# Reshaping a nanobody against a bacterial methionine–tRNA ligase

The starting design is a nanobody modelled against bacterial methionine–tRNA ligase, possibly just one domain of it. Structures and outcomes alike are computed, so every effect on binding is a prediction.

Target: MSNDLPKQAETRSAAETLSPSVDSSEIVNAGTPAIQAAAQQADEQIDIELFGRVKLRVGQIESAEKIEKSKKLLKLQVNLGPTYGKRQILAGISQFYQPEELVGRKIVVVANLKPAKLMGEESQGMLLAASNQDLSVLNLVDPGQDLEVGSEVR

Starting nanobody: QVQLQESGGGSVQAGGSLTLSCAASGYTSSILAIGWFRQAPGKENEGVAAIDWDGGSTTYADSVKGRFTISRDNAKDTVYLRMNSLKPEDTAIYYCASATLANPGGGYYTYWGQGTQVTVSS

This is the structural model for those sequences.
């Protein structure tokens, strides 16, 4: 566990390259950025300070249901505790989990993502999952059941 | 990995029509949905239309409903946006984007095309 690295300069997210000269208060369907350079920067090394800007929390799924307009998305209501509140999260996990087995499960959530829309539904965070390369196996990351909802993940 | 390439943009008079194509390649079996987005000069990006990859269900922004149609050929990895009754305010760079199982824990579009310009003259 050698995680104590010095701070270094942070790289700006490419999500801010979109249309900076307009009033952001005029955004319709504003949860979904059009150009996301973050996927183009996969495999780049990062400094520990950048990782520290990602806020991960223990969440608990309170309900799960299929989305009428999507074959693979589930709509989850997730409690992130008193600080972050309750969130709707969309996850493409319906081929791997039935809704009823998800209720009560504790998961790890990226709590500080901007909201986005997919197939007419809003997503207000991202749960973490592990999968193999051909996506035939997927497991939700499990923080254990003994932690309070809203606990930090570091 | 999914790659997306738009085509079919151009200039047209108000009231005219254009059809955009979004060709997907790579690991297209991982696609959950394809969306069309647009960014006008000085404006933020807005969602225009989206289609569920397997199920074919569609959704539209109110500003384009009834004028634009998104579709996919079931045998092809290409999504179309047919735009009728075009208005000057439809002028923008149009992007297609995909949400995929590469980020299964969130409902986010993560792979984006390079964009195609649509210009509608008064």

Numbering runs sequentially along each chain, without an antibody scheme. The nanobody's CDR3 loop makes backbone hydrogen bonds from Pro104, Gly105 and Gly107 to the target's Gly92, Leu127 and Leu90, respectively. Its CDR2 loop meets the target's lysine-rich stretch from Lys69 to Lys72, while CDR1 reaches target Lys72, Asp134 and Leu135. Each variant is compared with the working design, the best so far.

## L32D+A102V

What does L32D+A102V do to predicted binding? It impairs it severely. Binder Leu32 rests against target Lys72, while binder Ala102 has no stable partner. Aspartate might seem to suit a lysine, but it sacrifices hydrophobic surface. No reliable pose emerges to show which replacement is responsible.

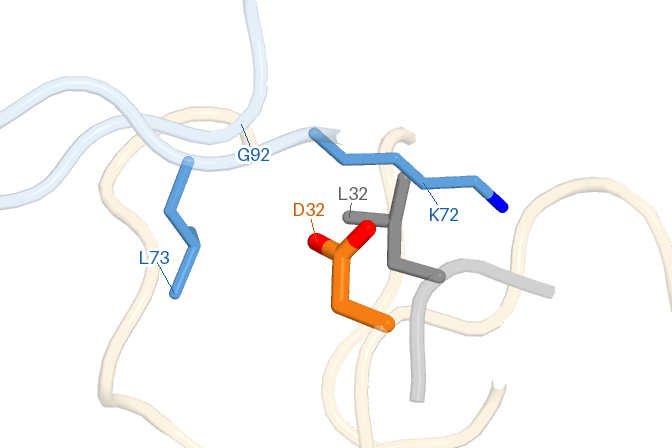
L32D near target Lys72, Leu73 and Gly92, with the old side chain gray, the new one orange and target residues blue. The close-ups each come from a single predicted structure, whose polar contacts are dashed; the text counts only contacts that most of the models share.

## D52S+G105V

Can D52S+G105V be regarded as beneficial? No, it is predicted to be highly detrimental, leaving no dependable pose. Binder Asp52 hydrogen-bonds to target Ser70 and the Lys71 backbone. Serine is shorter and uncharged, and valine may crowd the backbone bond to target Leu127; either could matter.

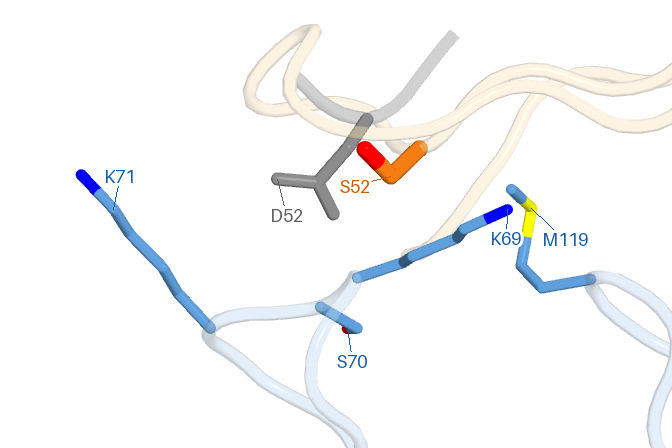
D52S beside target Lys69, Ser70, Lys71 and Met119.

## I51L+Y108R

Is I51L+Y108R harmful or helpful to the modelled complex? Helpful. Position 51 only grazes target Met119, before and after. Like the tyrosine, Arg108 lies against target Leu113 and Ala116 and bonds to the Lys114 and Gly125 backbones. As the pose shifts, binder Gly106 gains a bond to target Ser123. Arginine's flexible, hydrogen-donating side chain plausibly suits this exposed backbone, though neither replacement is isolated. Both enter the working design.

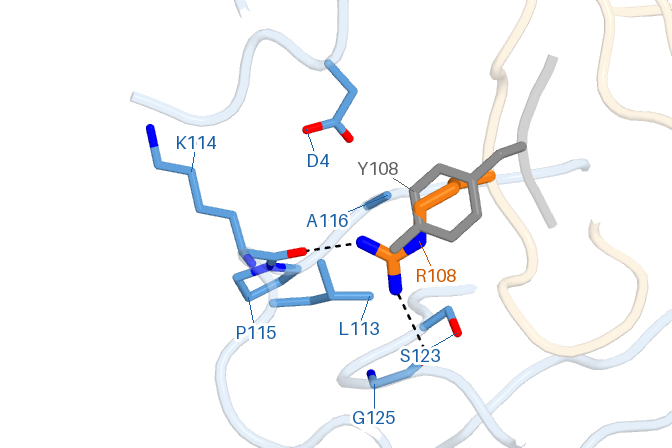
Y108R among target Leu113, Lys114, Ala116, Ser123 and Gly125.

## L101R+G106P

Does L101R+G106P weaken predicted binding? Yes, greatly, and the binder finds no clear placement. Arginine puts a charge where binder Leu101 touches target Gly92 and Leu135. Proline restricts the backbone at 106, which has just gained its bond to target Ser123. Either could be disruptive.

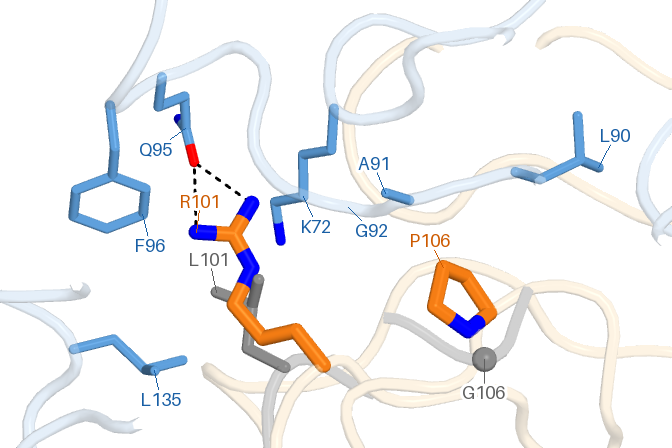
L101R+G106P near target Leu90, Gly92 and Leu135.

## S57G+A102E

How does S57G+A102E affect computed binding? It improves it. Losing the serine loosens contact with target Lys69, and binder Glu102, like the alanine, has no regular partner. Binder Asp54 and Thr59 also lose some packing as the pose moves. These contacts do not explain the gain. Both replacements are carried forward.

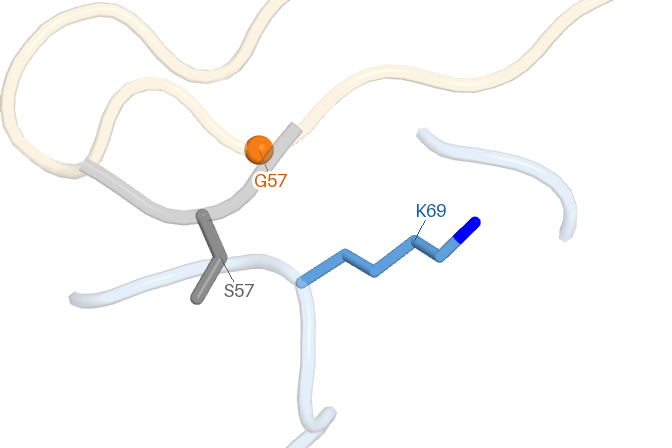
S57G beside target Lys69.

## D54F+Y109K

Is D54F+Y109K expected to benefit target engagement? No, it is strongly detrimental, and no credible pose results. Phenylalanine cannot keep binder Asp54's salt bridge with target Lys72, and lysine removes the ring resting on target Leu118. Both losses may contribute.

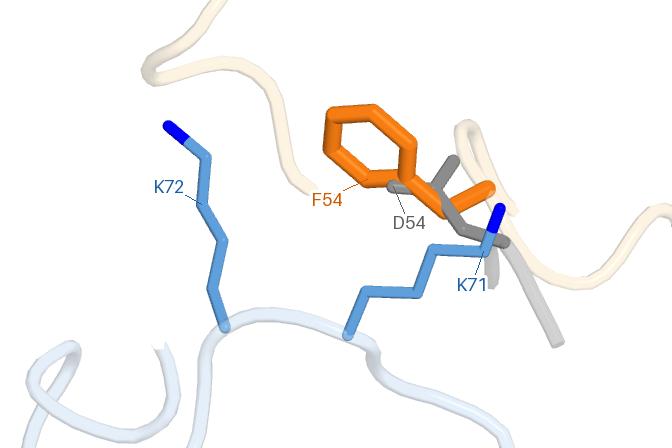
D54F near target Lys71 and Lys72.

## T58P+L101E

Does T58P+L101E harm or help the predicted complex? It harms it. Binder Pro58 loses threonine's backbone bond to target Lys69. Binder Glu101 trades contact with target Leu135 for a salt bridge with Lys72, which apparently cannot offset the combined losses.

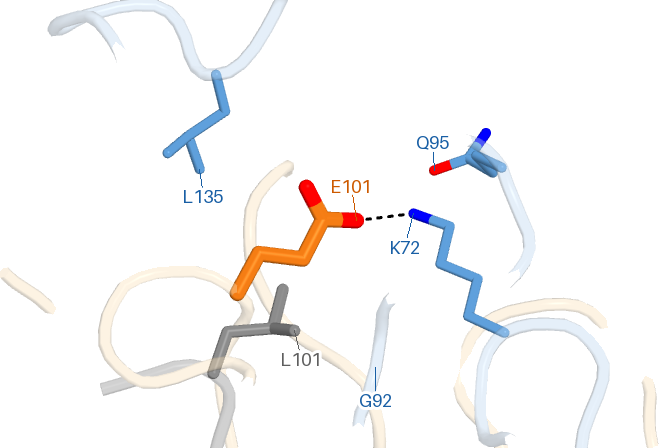
L101E among target Lys72, Gly92, Gln95 and Leu135.

## G107I

Does G107I make a weaker binder in the model? Yes, weaker. Isoleucine exchanges the backbone bond to target Leu90 for packing against Leu73, Leu90, Ala116 and Ser123. The binder shifts, gaining CDR1 bonds to target Lys72 but losing CDR2 bonds to Lys69 and Lys71. The added bulk may displace a better arrangement.

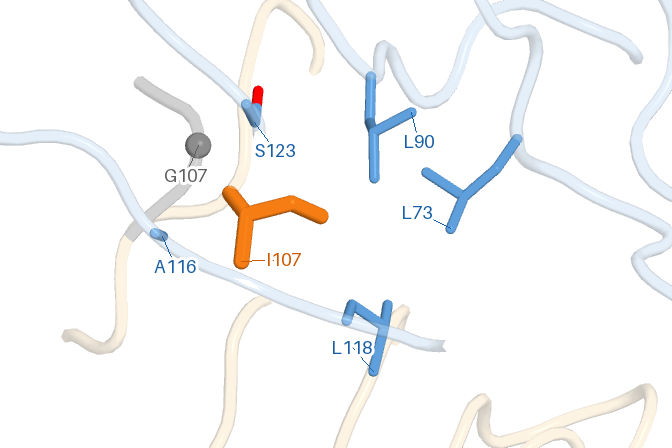
G107I near target Leu73, Leu90, Ala116 and Ser123, with the old binder laid onto the new pose.

## G57F+G105N

What happens to predicted binding with G57F+G105N? It falls sharply. Binder Phe57 presses on target Lys69, Ser70 and Met119, which glycine hardly reaches. Binder Asn105 contacts target Met126 but loses the backbone bond to Leu127. Bonds to target Lys69, Lys71 and Gly125 also disappear, suggesting that the extra packing costs backbone alignment.

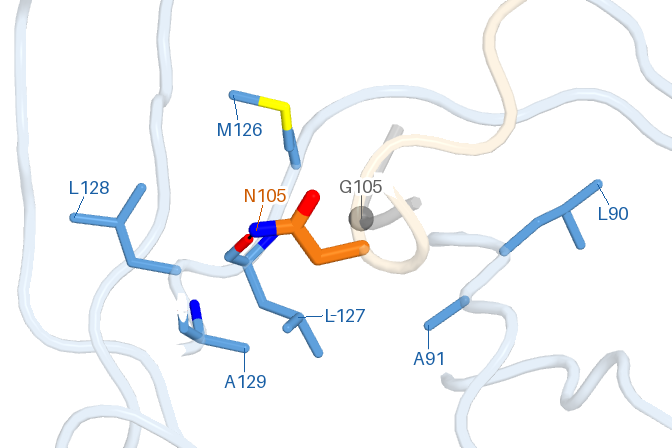
G105N near target Leu90, Met126 and Leu127.

## L101I+G105N

Can L101I+G105N count as a modelled benefit? No, it is very detrimental. Binder Ile101 retains contact with target Leu135. Binder Asn105 touches target Met126 and Leu127 but again lacks the backbone bond, and the binder's bonds to target Leu90 and Gly125 vanish too. The recurrence casts suspicion on Asn105 without clearing isoleucine.

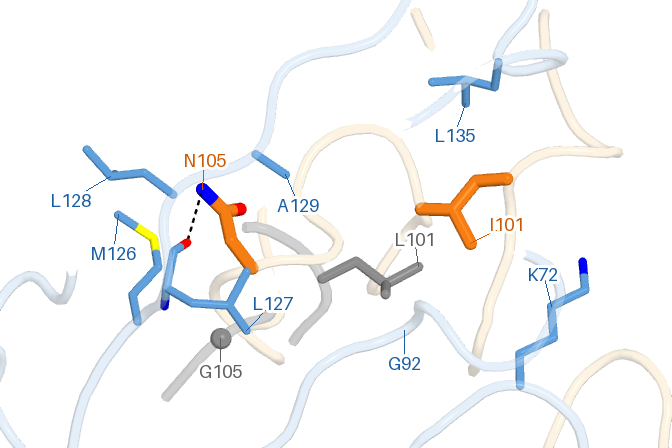
L101I+G105N near target Gly92, Met126, Leu127 and Leu135.

## D54E

Is D54E predicted to harm or help? Neither; it is roughly neutral. Glutamate preserves the salt bridge with target Lys72 and adds some packing against it. The flexible lysine probably accommodates either length of acid. The working design keeps Asp54.

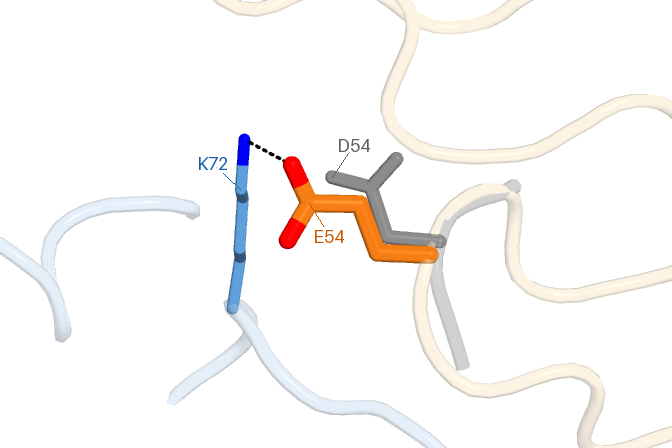
D54E beside target Lys72.

## L101Y

Does L101Y lower the expected binding strength? Yes, by a wide margin. Tyrosine keeps target Leu135, reaches Lys72 and hydrogen-bonds to Gln95, but the pose shifts and binder Leu32 leaves target Gly92. This lone replacement suggests that leucine's fit matters more than additional contacts.

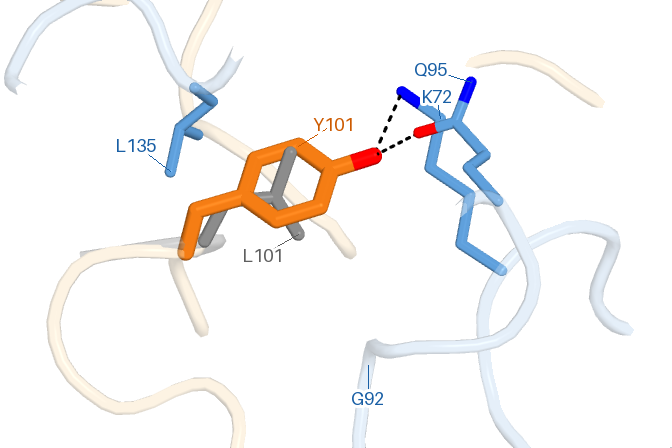
L101Y among target Lys72, Gly92, Gln95 and Leu135.

## L101V+R108W

What is the computed effect of L101V+R108W on binding? A large impairment. Binder Val101 still touches target Leu135. Binder Trp108 spreads across target Leu113 through Ala116 and Met126, but forfeits arginine's bonds to the Lys114, Ser123 and Gly125 backbones. Those bonds may outweigh broad packing, though valine could share the blame.

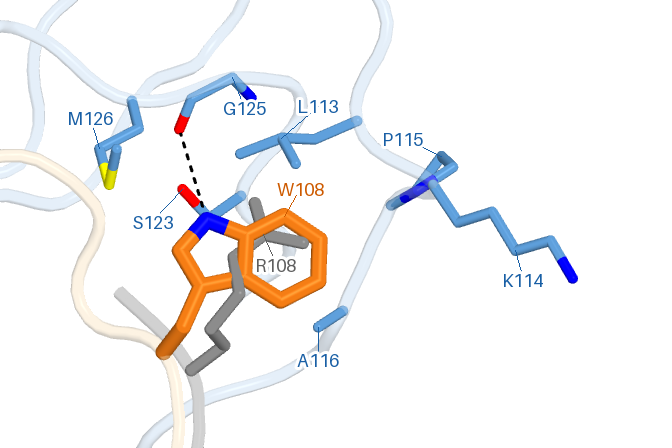
R108W near target Leu113, Lys114, Pro115, Ala116 and Met126.

## A50P+G105F

Should A50P+G105F be expected to aid engagement? No, it is markedly detrimental. Binder Pro50 sits closer to target Met119 than alanine does, while binder Phe105 swaps the bond to target Leu127 for contact with Met126. Binder Thr59 and Pro104 lose their packing on target Met119 and Leu138, respectively. Position 105 may have little room for a side chain, although proline could also distort the fold.

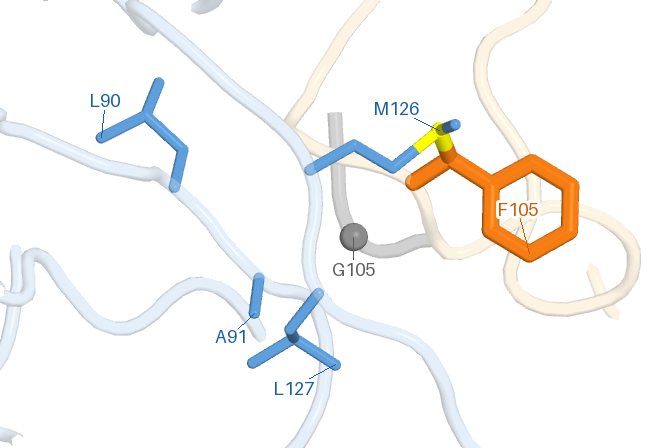
G105F near target Leu90, Ala91, Met126 and Leu127.

## Y27N

Is Y27N harmful or helpful in the prediction? Neither, to any real degree. Binder Tyr27 leans on target Leu135, whereas asparagine makes no lasting contact, so this packing appears dispensable. Tyr27 stays.

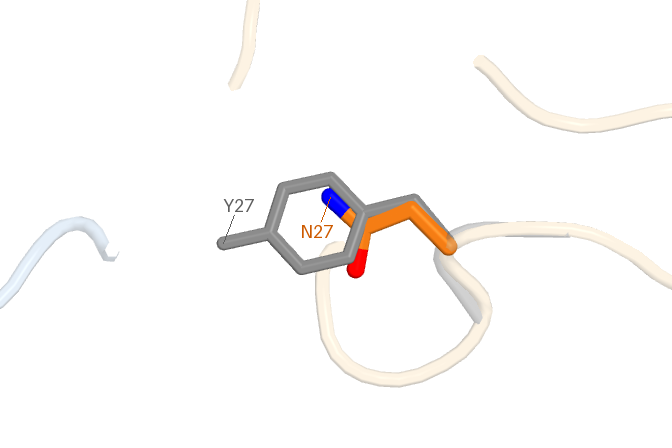
Y27N with the old binder laid onto the new pose and no target residue close enough to draw.

## L51V+Y109D

Does L51V+Y109D make this a weaker predicted binder? Yes, much weaker, with no trustworthy pose. Binder Leu51 scarcely meets target Met119, whereas binder Tyr109 covers target Leu118. A charge facing that leucine is the likelier problem, though valine might disturb the nanobody's own packing.

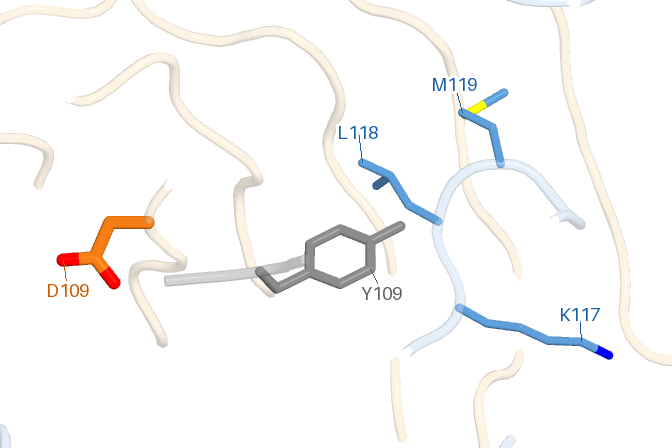
Y109D near target Lys117, Leu118 and Met119, with the variant laid onto the earlier design's pose.

## G107P

What does G107P mean for modelled binding? An improvement. Proline gives up the bond to target Leu90 and only brushes Leu73, Leu90, Ala91, Gly92 and Leu118. In the shifted pose, binder Leu32 moves from target Lys72 and Gly92 to Leu73, binder Leu101 regains target Gly92, and binder Trp112 meets target Pro6. Isoleucine loses the same bond and fares worse, so proline's compact ring may help by stiffening the loop without crowding it. Pro107 joins the working design.

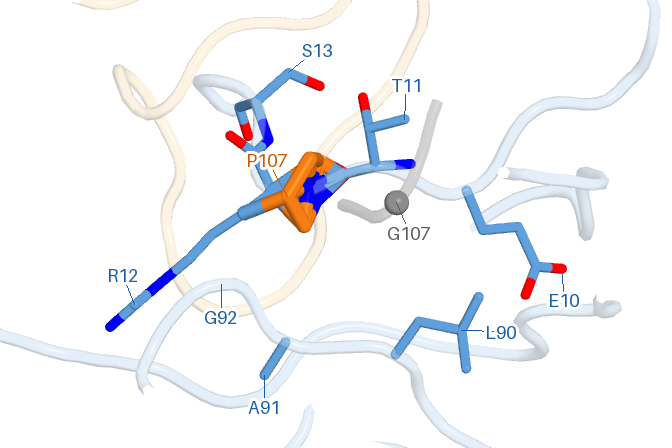
G107P with target Leu90, Ala91, Gly92 and Glu10 through Ser13, the old binder laid onto the new pose.

## Y27S

Can Y27S be regarded as beneficial for predicted engagement? No, it is essentially inconsequential. Binder Tyr27 now bonds to the target's Gln133 backbone, and serine has no persistent contact. Again the tyrosine seems optional, and the working design is unchanged.

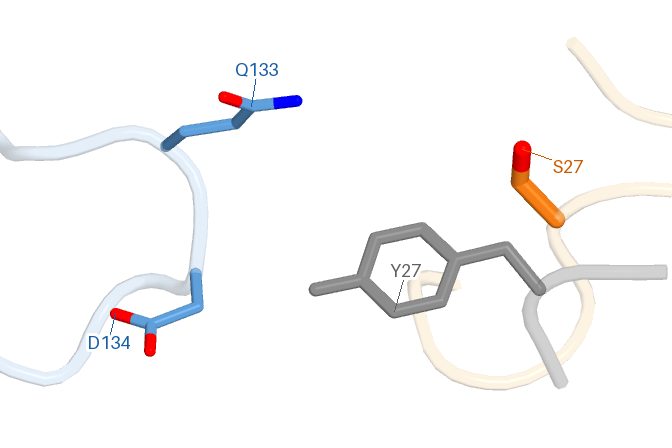
Y27S near target Gln133 and Asp134.

## What this target wants from a binder

The best design carries I51L+S57G+A102E+G107P+Y108R. It is predicted to bind far better than the start, with a confidently modelled interface.

Final nanobody: QVQLQESGGGSVQAGGSLTLSCAASGYTSSILAIGWFRQAPGKENEGVAALDWDGGGTTYADSVKGRFTISRDNAKDTVYLRMNSLKPEDTAIYYCASATLENPGGPRYTYWGQGTQVTVSS

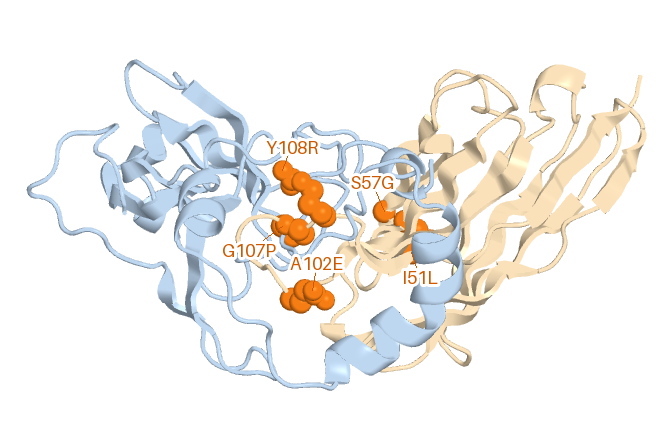
The final complex, with the target pale blue, the binder pale orange and side chains that differ from the start as orange spheres.

The predictions favor a CDR3 that lies close to the target's backbone, with Pro104 and Gly105 bonding to target Gly92 and Leu127. Every variant replacing Gly105 fares far worse, although each carries a second replacement. They favor proline over glycine or isoleucine at binder position 107, and a side chain at 108, such as arginine, that both packs and donates hydrogen bonds near target Leu113 through Ala116.

Hydrophobic contacts appear best served by binder Leu101 against target Leu135 and binder Tyr109 against target Leu118. Tyrosine at 101 is unfavorable on its own, and charges at either position occur only in poorer variants.

Facing the target's lysine-rich loop, the models support keeping binder Asp52 for target Ser70 and Lys71, Thr58 for its backbone bond to target Lys69, and either acid at 54 for target Lys72. Binder position 27 tolerates small polar residues. Above all, the predictions discourage bulk that adds contacts while pulling the binder's backbone bonds out of alignment.